Mutating an antibody Fv against a Flavobacteriaceae DUF3052 protein

The target is a DUF3052 domain-containing protein from Flavobacteriaceae: MSKTTKKLKLQQYSDIYILNKPESFDDTFKDISYSESIVTTSCVECALVFSQTKDEFINQMLTLFPRLLDHSVVWVFYPNDTSISEISKLHIELDWDFLGDYRLKPTKLIAIDNTWNAMKIKKIHV

The starting Fv, with its heavy (H:) and light (L:) chains each numbered sequentially: VH: QVQLVQSGAEVKKPGASVKVSCKASGYTFTDLKINWVRQATGQGLEWMGWMIPKNGQTGYAQKFQGRVTMTRNTSISTAYMELSSLRSEDTAVYYCARLLDDDDDDDFNALDVWGQGTTVTVSS VL: QSVLTQPPSVSAAPGQKVTISCSGSSSNIGLYSVYWYQQLPGTAPKLLIYSNNKRPSGIPDRFSGSKSGTSATLGITGLQTGDEADYYCGTEDLRRIGATVFGGGTKLTVL

Here is the predicted structure of the unmutated complex.
């Protein structure tokens, strides 16, 4: 099991969804079972979502939101800010507060490698 | 055991730059973010930014964007903060601090270990 | 203005109890854990409380923390002259993820 899989604690989930995964991550997740589409499911406990632009991120989250359970976890994988246009970057100065409209909050930011970061997003509980 | 040791006091003229070092020991330097926080005499704590030693990613407070650069040298477990175009209001004690390593659900983290502080005086 | 509001000062006699409040909003204290730091004169801040109410190793149990709604409270019982310090609350804010927000600080005087 890869260092990334352990760091994200993916072994605790039986059904994992990985959306828009680049080929550079093929070896990272080779030892776990995952689906690349949420179209046929109504319940997502754990999703890894690769996003390179703000619009892509928003669209993916809108598709995921109705499928999330109270205990669901979403990890948003995004590139370092030096690898995309400034208007499309996901970093500390982005307006993450739109997630509040969907009762979601970021809870953790980690570096995956020299190119990618991951932000953990969870549901807000009353 | 876990320690952050900072470089010594600096006296600078307006317009100069300062680079403060922060050497980590007692833990794996690349595992935890380093934050920089400053405090002017008689004032509160002001967050400046964070740096992830593993990949060099930074996030800077808007106030310092364009003037601050946070870097590291992982081979000697040392973080750096450089502040340019110094003004008299930049006179402060500058701290490095690491984020607490906690795997909990609500765990954007406390700063659990702080350096001793580096006094930077900007005088004309 | 500080995002988190603390009283500028509090005081009490040795042996007494004090509380220090920290008032925020639904985007910070309402969503995220609160931390407390003690800064003794001439020293770096020291972590007193994390995760709202947990103490790091070496912090005596006369220091306590709690959170309700968008407010947090640091409690100190059995005050000692060595507790005279500045106290800061801190947390995360959904609007600026990764940026620690601090309270303005509270000077505790032990008379």
């Amino acid at each position: 099991m890869s260092k990334t899989t352990k760091k994200l604690k993916l072994q605790q989930y039986s059904d994992i969804y990985i959306l828009n995964k680049p080929e550079s991550f093929d070896d990272t997740f080779k030892d776990i079972s995952y689906s690349e589409s949420i179209v046929t499911t109504s319940c997502v406990e754990c999703a890894l979502v690769f996003s390179q632009t703000k619009d892509e991120f928003i669209n993916q989250m809108l598709t995921l939101f109705p499928r999330l359970l109270d205990h669901s976890v979403v990890w948003v994988f995004y590139p370092n800010d030096t690898s995309i246009s400034e208007i499309s970057k996901l970093h500390i100065e982005l307006d993450w507060d739109f997630l509040g409209d969907y009762r979601l909050k970021p809870t953790k930011l980690i570096a995956i490698d020299n190119t990618w970061n991951a932000m953990k997003i969870k549901k807000i509980h009353v | 055991q876990v320690q952050l040791v900072q470089s010594g006091a600096e006296v600078k003229k307006p317009g100069a730059s300062v680079k403060v070092s922060c050497k980590a020991s007692g833990y794996t330097f690349t595992d935890l973010k380093i934050n920089w926080v400053r405090q002017a005499t008689g004032q509160g704590l002001e967050w400046m930014g964070w740096m992830i030693p593993k990949n060099g990613q930074t996030g800077y407070a808007q106030k310092f964007q364009g003037r601050v650069t946070m870097t590291r040298n992982t081979s000697i477990s040392t973080a750096y903060m450089e502040l340019s175009s110094l003004r008299s209001e930049d006179t402060a004690v500058y701290y490095c601090a690491r984020l607490l390593d906690d795997d909990d659900d609500d765990d954007f983290n406390a700063l659990d270990v702080w350096g001793q502080g580096t006094t930077v005086t900007v005088s004309s | 203005q500080s995002v988190l509001t603390q009283p500028p000062s509090v005081s009490a006699a040795p042996g007494q109890k004090v509380t220090i409040s920290c008032s925020g909003s639904s985007s910070n204290i309402g969503l995220y854990s609160v931390y407390w730091y003690q800064q003794l004169p001439g020293t770096a801040p020291k972590l007193l409380i994390y995760s709202n109410n947990k103490r790091p190793s070496g912090i005596p149990d006369r220091f306590s923390g709690s959170k309700s709604g968008t407010s947090a409270t640091l409690g100190i019982t059995g005050l000692q002259t060595g507790d005279e310090a500045d106290y800061y609350c801190g947390t995360e804010d959904l609007r600026r993820i990764g940026a620690t927000v601090f309270g303005g600080g509270t000077k505790l005087t032990v008379l």

All structures and outcomes here come from computer prediction, and none has been measured in an assay.

Consider H:Gln57His, in CDR-H2. Relative to the starting design, predicted affinity is raised. The glutamine rests against target Asn80 and hydrogen bonds to target Asn117. Histidine lies against both, reaches target Tyr78, and hydrogen bonds to Tyr78 and Asn80 instead. A compact polar ring seems to suit this patch of aromatic and amide side chains. The variant becomes the incumbent, the best design so far and the base for further mutations.

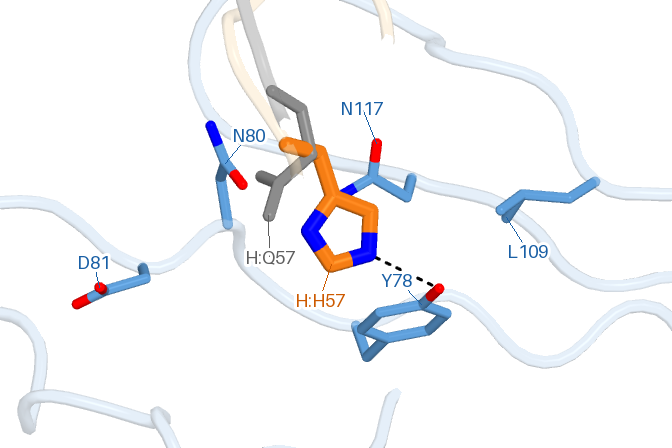
H:Gln57His beside target Tyr78, Asn80 and Asn117, with the old side chain gray, the new one orange and the target's residues blue. Throughout, dashed lines are the polar contacts of just the one model drawn; some don't hold up in repeat predictions, and the text doesn't count them.

Owing to H:Asn55His and H:His57Trp together, the modelled complex weakens. H:Asn55, also in CDR-H2, hydrogen bonds to target Asn80, Asn117 and the Asp113 backbone, whereas histidine only leans on target Ala111. Tryptophan at H:57 still touches target Asn80 and Asn117 but drops the hydrogen bonds to Tyr78 and Asn80. The larger residues probably disrupt this polar network, though their shares of the loss cannot be separated.

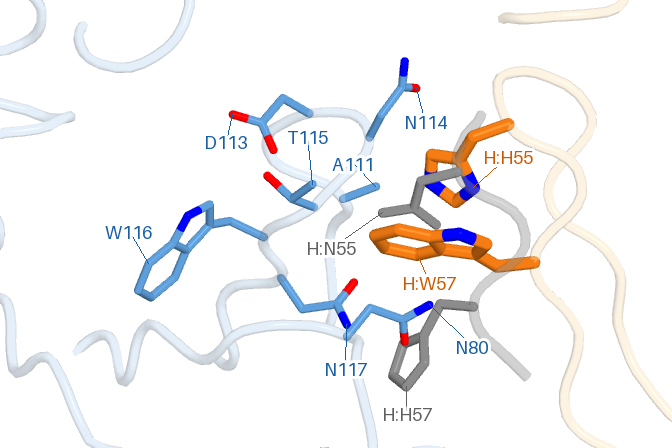
H:Asn55His and H:His57Trp near target Asn80, Ala111, Asp113 and Asn117.

The H:Phe108Tyr variant is predicted to bind about as well as the incumbent. In CDR-H3, the phenylalanine lies against target Pro106, Thr107, Leu109 and Met119. Tyrosine keeps only Thr107 and adds a hydrogen bond to its backbone. Polar contact may offset the lost packing, and the mutation is not kept.

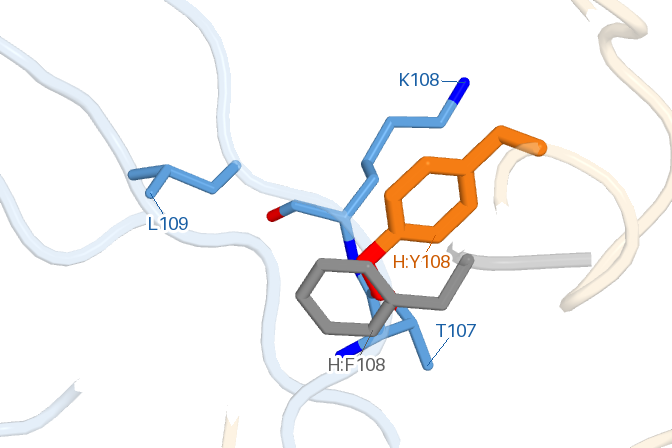
H:Phe108Tyr by target Thr107, Lys108 and Leu109, with the old binder laid onto the new pose.

Carrying H:Asn55Asp and H:Phe108Asn, the binder is expected to bind far less readily. It cannot be placed reliably on the target, so there are no new contacts to read. A charge in the H:55 hydrogen-bond network is a plausible cause, but the simultaneous loss of the H:108 ring may contribute.

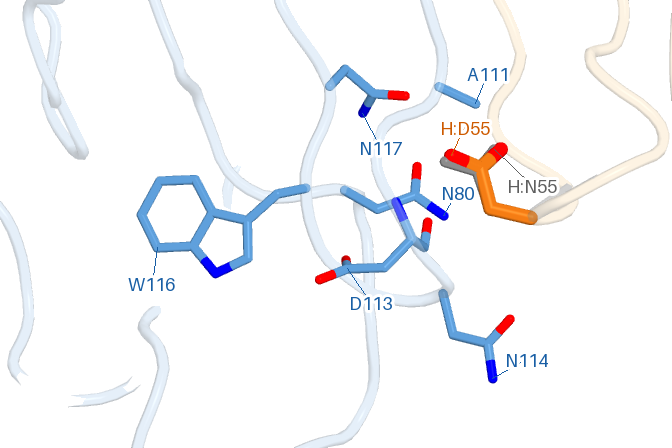
H:Asn55Asp near target Asn80, Asp113 and Asn117, with the variant laid onto the earlier design's pose.

With H:Phe108His in place, the target is predicted to be engaged about as well as by the incumbent. Histidine makes no lasting contact where phenylalanine meets target Pro106, Thr107, Leu109 and Met119. That packing therefore appears dispensable, however substantial it looks. The incumbent stays.

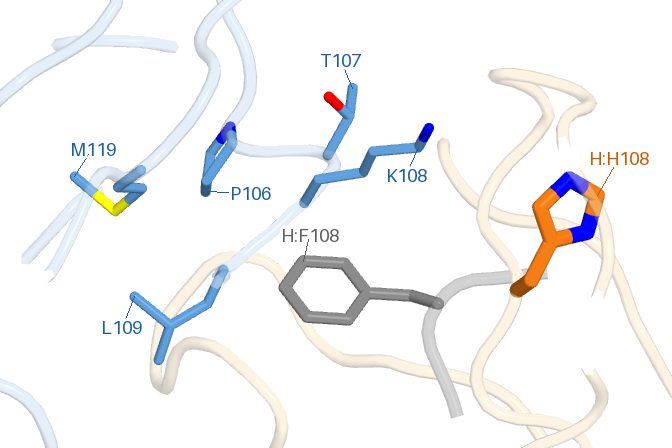
H:Phe108His with target Pro106, Thr107, Leu109 and Met119.

Pairing H:Asp101Glu with L:Ile97Phe in the binder is expected to raise affinity. Neither acid at H:101, in CDR-H3, holds a steady contact. In CDR-L3, phenylalanine keeps the isoleucine's contacts with target Trp96 and Pro106 and extends to Thr107, Lys108 and Met119. The pose shifts: H:Lys33 hydrogen bonds to the target Leu109 backbone and H:Asp106 pairs with target Lys108, while H:Asp105 gives up its salt bridges to target Lys120 and Lys122. The broader aromatic surface is the likelier cause, although no variant isolates it. Both mutations join the incumbent.

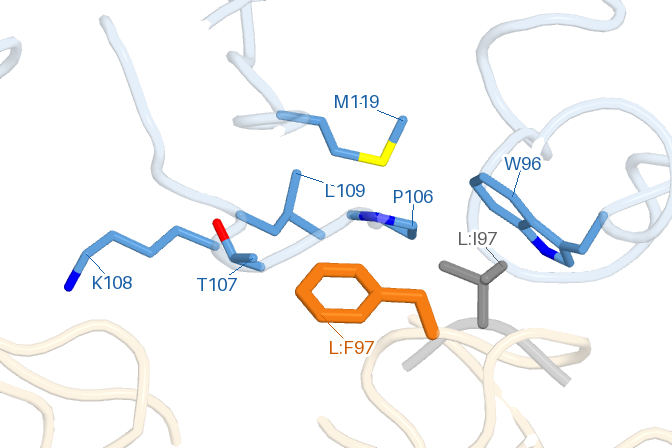
L:Ile97Phe among target Trp96, Pro106, Thr107, Lys108 and Met119.

Consider H:Glu101Lys with H:Asp105Asn. Relative to the incumbent, computed affinity is greatly lowered. Little changes at the mutated sites, as H:101 still lacks a stable partner and H:105 still grazes target Lys108. However, H:Asp106 loses its hold on target Lys108 and Lys120, and H:Lys33 loses its hydrogen bond. Both mutations make CDR-H3 less negative, which probably reduces its attraction to this lysine-rich surface.

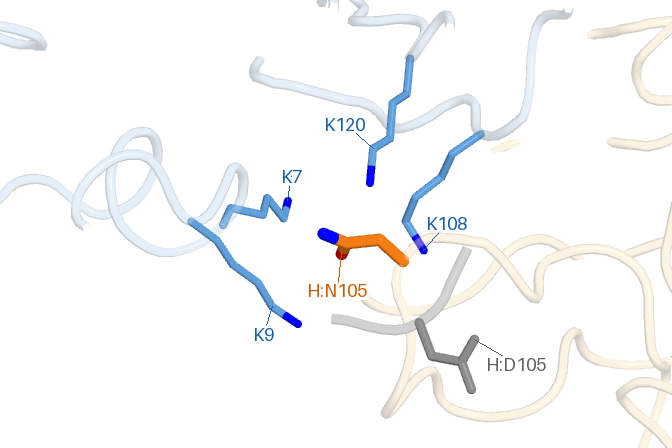
H:Asp105Asn near target Lys7, Lys9, Lys108 and Lys120, with the old binder laid onto the new pose.

After H:Lys54Gln, the modelled complex stays about as strong as before. Either side chain at this CDR-H2 position rests on target Ala111. Glutamine removes a positive charge close to target Lys7, but that repulsion apparently costs little, and the lysine is retained.

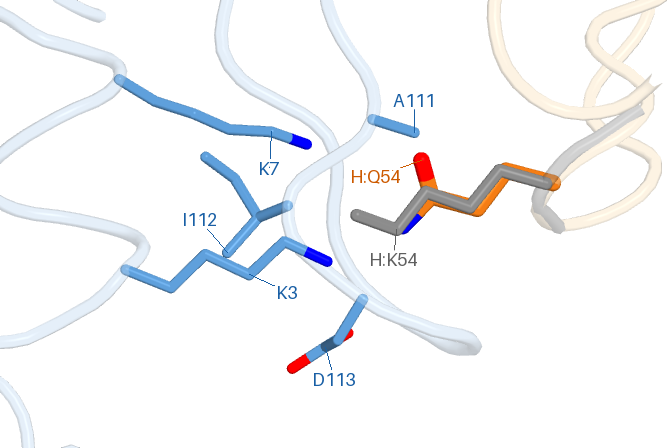
H:Lys54Gln with target Lys3, Lys7 and Ala111.

The H:His57Leu variant is predicted to bind worse. Leucine touches target His91 in place of Asn80 and Asn117, and it cannot reproduce the histidine's hydrogen bonds to target Tyr78 and Asn80. The H:Asn55 backbone also loses its bond to Asn80. Alongside the glutamine and tryptophan results, this suggests that the position rewards the particular hydrogen bonds histidine makes.

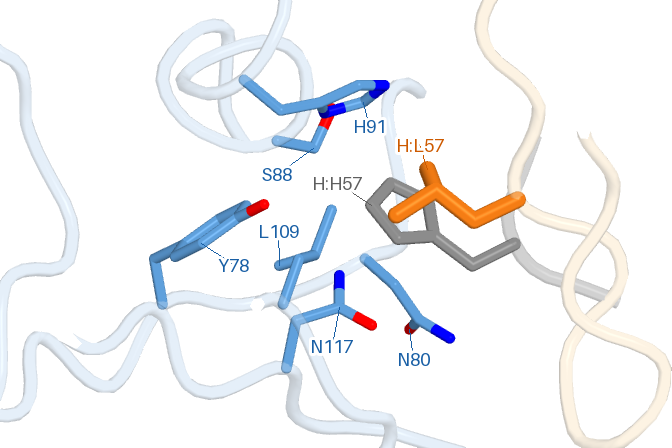
H:His57Leu among target Tyr78, Asn80, His91 and Asn117.

Given H:Asp103Tyr, the binder is expected to bind much as before. The CDR-H3 aspartate only brushes target Lys9 and Lys108, while tyrosine settles against Lys108. The pose moves, and H:Asp105 takes over from H:Asp106 in pairing with target Lys108 and touching Lys120. Neighbouring acids in this loop seem able to cover for one another. The mutation is not carried forward.

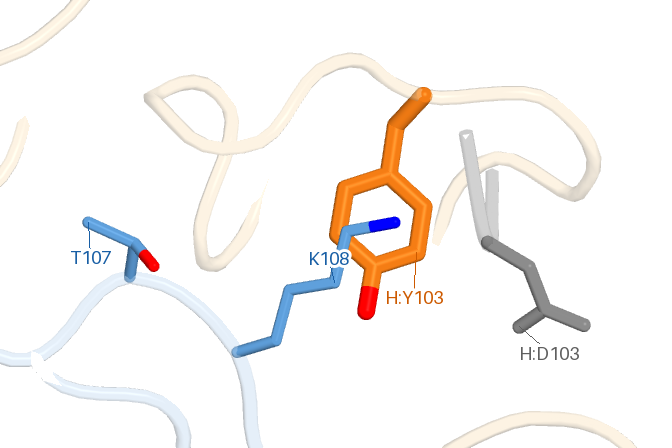
H:Asp103Tyr by target Thr107 and Lys108, with the old binder laid onto the new pose.

With L:Leu31Tyr and L:Tyr32Gln in CDR-L1, predicted engagement of the target is worse than the incumbent's. Tyrosine at L:31 preserves the backbone hydrogen bond to target Lys105 and the contact with Ile124. Glutamine at L:32 hydrogen bonds to target Lys105, but gives up the ring's packing on that lysine and the bond to the Pro106 backbone. Salt bridges from H:Asp106 to target Lys108 and from L:Arg95 to target Asp97 also disappear. The contacts point toward L:32, though neither mutation is tested alone.

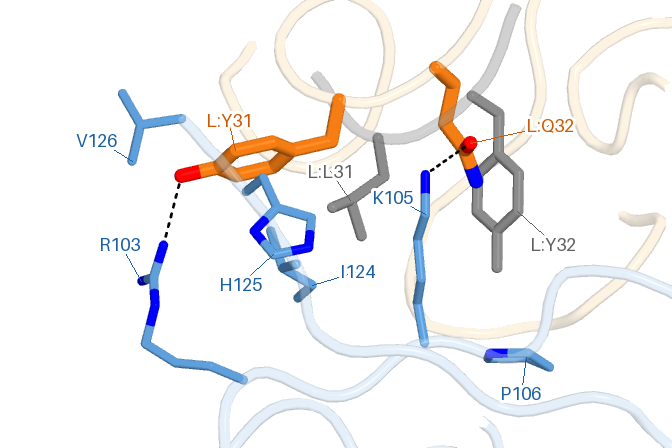
L:Leu31Tyr and L:Tyr32Gln beside target Lys105, Pro106 and Ile124.

L:Leu94Ile in the binder is expected to leave affinity essentially intact. Both isomers sit against target Pro106 from CDR-L3, so this nonpolar contact seems indifferent to where the side chain branches. The incumbent keeps leucine.

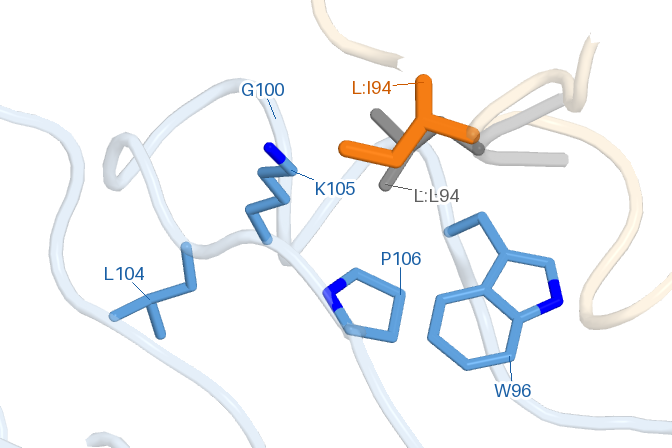
L:Leu94Ile near target Trp96, Lys105 and Pro106.

Consider H:Asn55Ser. Predicted affinity falls far below the incumbent's. Serine keeps the hydrogen bonds to target Asn80 and Asn117, but loses the bond to the Asp113 backbone and the contact with Asn114. H:His57 also loses its bond to target Tyr78. Serine is probably too short to reach across the site, so polarity alone does not replace asparagine.

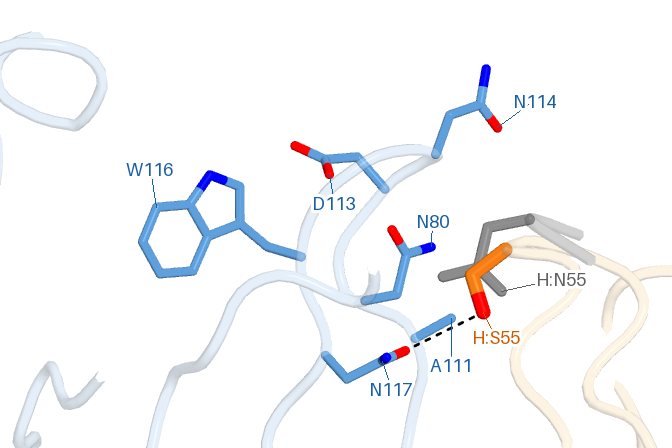
H:Asn55Ser with target Asn80, Asp113, Asn114 and Asn117.

Owing to H:Trp50Val, the modelled complex strengthens. The CDR-H2 tryptophan presses on target His91 and Leu109, whereas valine scarcely reaches target Ile92. The gains appear elsewhere: H:Gln65 hydrogen bonds to target Glu93, H:Asp106 hydrogen bonds to target Thr107, and L:Leu94 meets target Trp96. Removing the bulky indole may let the surrounding surfaces settle closer. This variant becomes the incumbent.

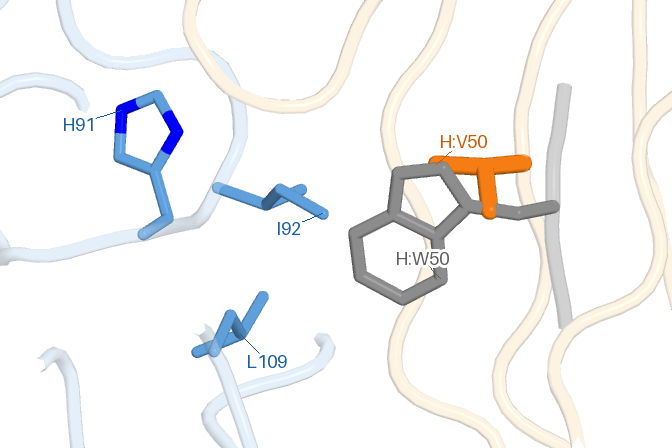
H:Trp50Val facing target His91, Ile92 and Leu109.

The variant with H:Asn55Leu and L:Phe97Leu is predicted to bind far worse. No dependable bound arrangement emerges, so any explanation rests on the old contacts. Leucine cannot make the side-chain hydrogen bonds of H:Asn55, and it offers less surface than L:Phe97 to the target patch around Pro106 and Met119. Either change, or both, could be responsible.

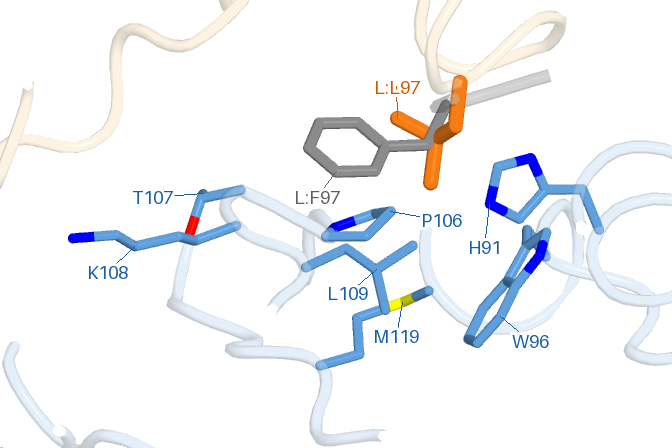
L:Phe97Leu with target Trp96, Pro106, Thr107, Lys108 and Met119.

The best design overall carries H:Trp50Val, H:Gln57His, H:Asp101Glu and L:Ile97Phe, has a confidently modelled interface, and is predicted to bind far better than the start: VH: QVQLVQSGAEVKKPGASVKVSCKASGYTFTDLKINWVRQATGQGLEWMGVMIPKNGHTGYAQKFQGRVTMTRNTSISTAYMELSSLRSEDTAVYYCARLLEDDDDDDFNALDVWGQGTTVTVSS VL: QSVLTQPPSVSAAPGQKVTISCSGSSSNIGLYSVYWYQQLPGTAPKLLIYSNNKRPSGIPDRFSGSKSGTSATLGITGLQTGDEADYYCGTEDLRRFGATVFGGGTKLTVL

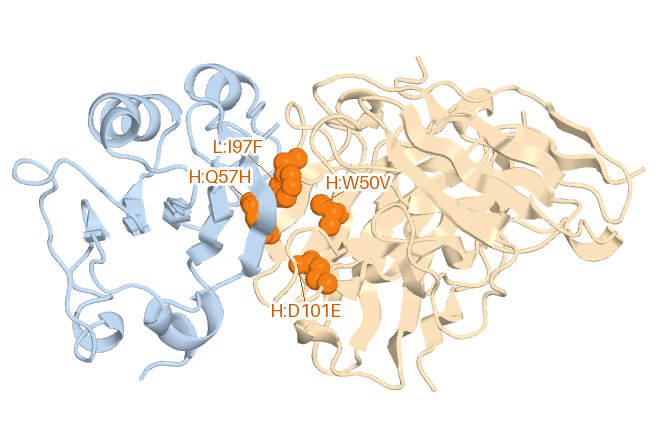
The whole final complex, with the target pale blue, the binder pale orange and the side chains that differ from the start as orange spheres.

The predictions favor a binder that meets the target's polar patch around Tyr78, Asn80, Asp113 and Asn117 with well-placed hydrogen bonds, from asparagine at H:55 and histidine at H:57. Along target Lys105 to Lys108 they appear to favor aromatic rings, phenylalanine at L:97 and tyrosine at L:32, although that evidence comes from paired mutations. They also favor an acidic CDR-H3: in the final model, H:Asp104 pairs with target Lys9 and H:Asp106 with target Lys108, Lys120 and Lys122. At H:50, the smaller valine is preferred to tryptophan, while H:54, H:103, H:108 and L:94 tolerate the single mutations tried. The changes to avoid are replacing H:Asn55, putting a nonpolar residue at H:57, stripping the rings from L:32 or L:97, and shifting CDR-H3 strongly toward positive charge.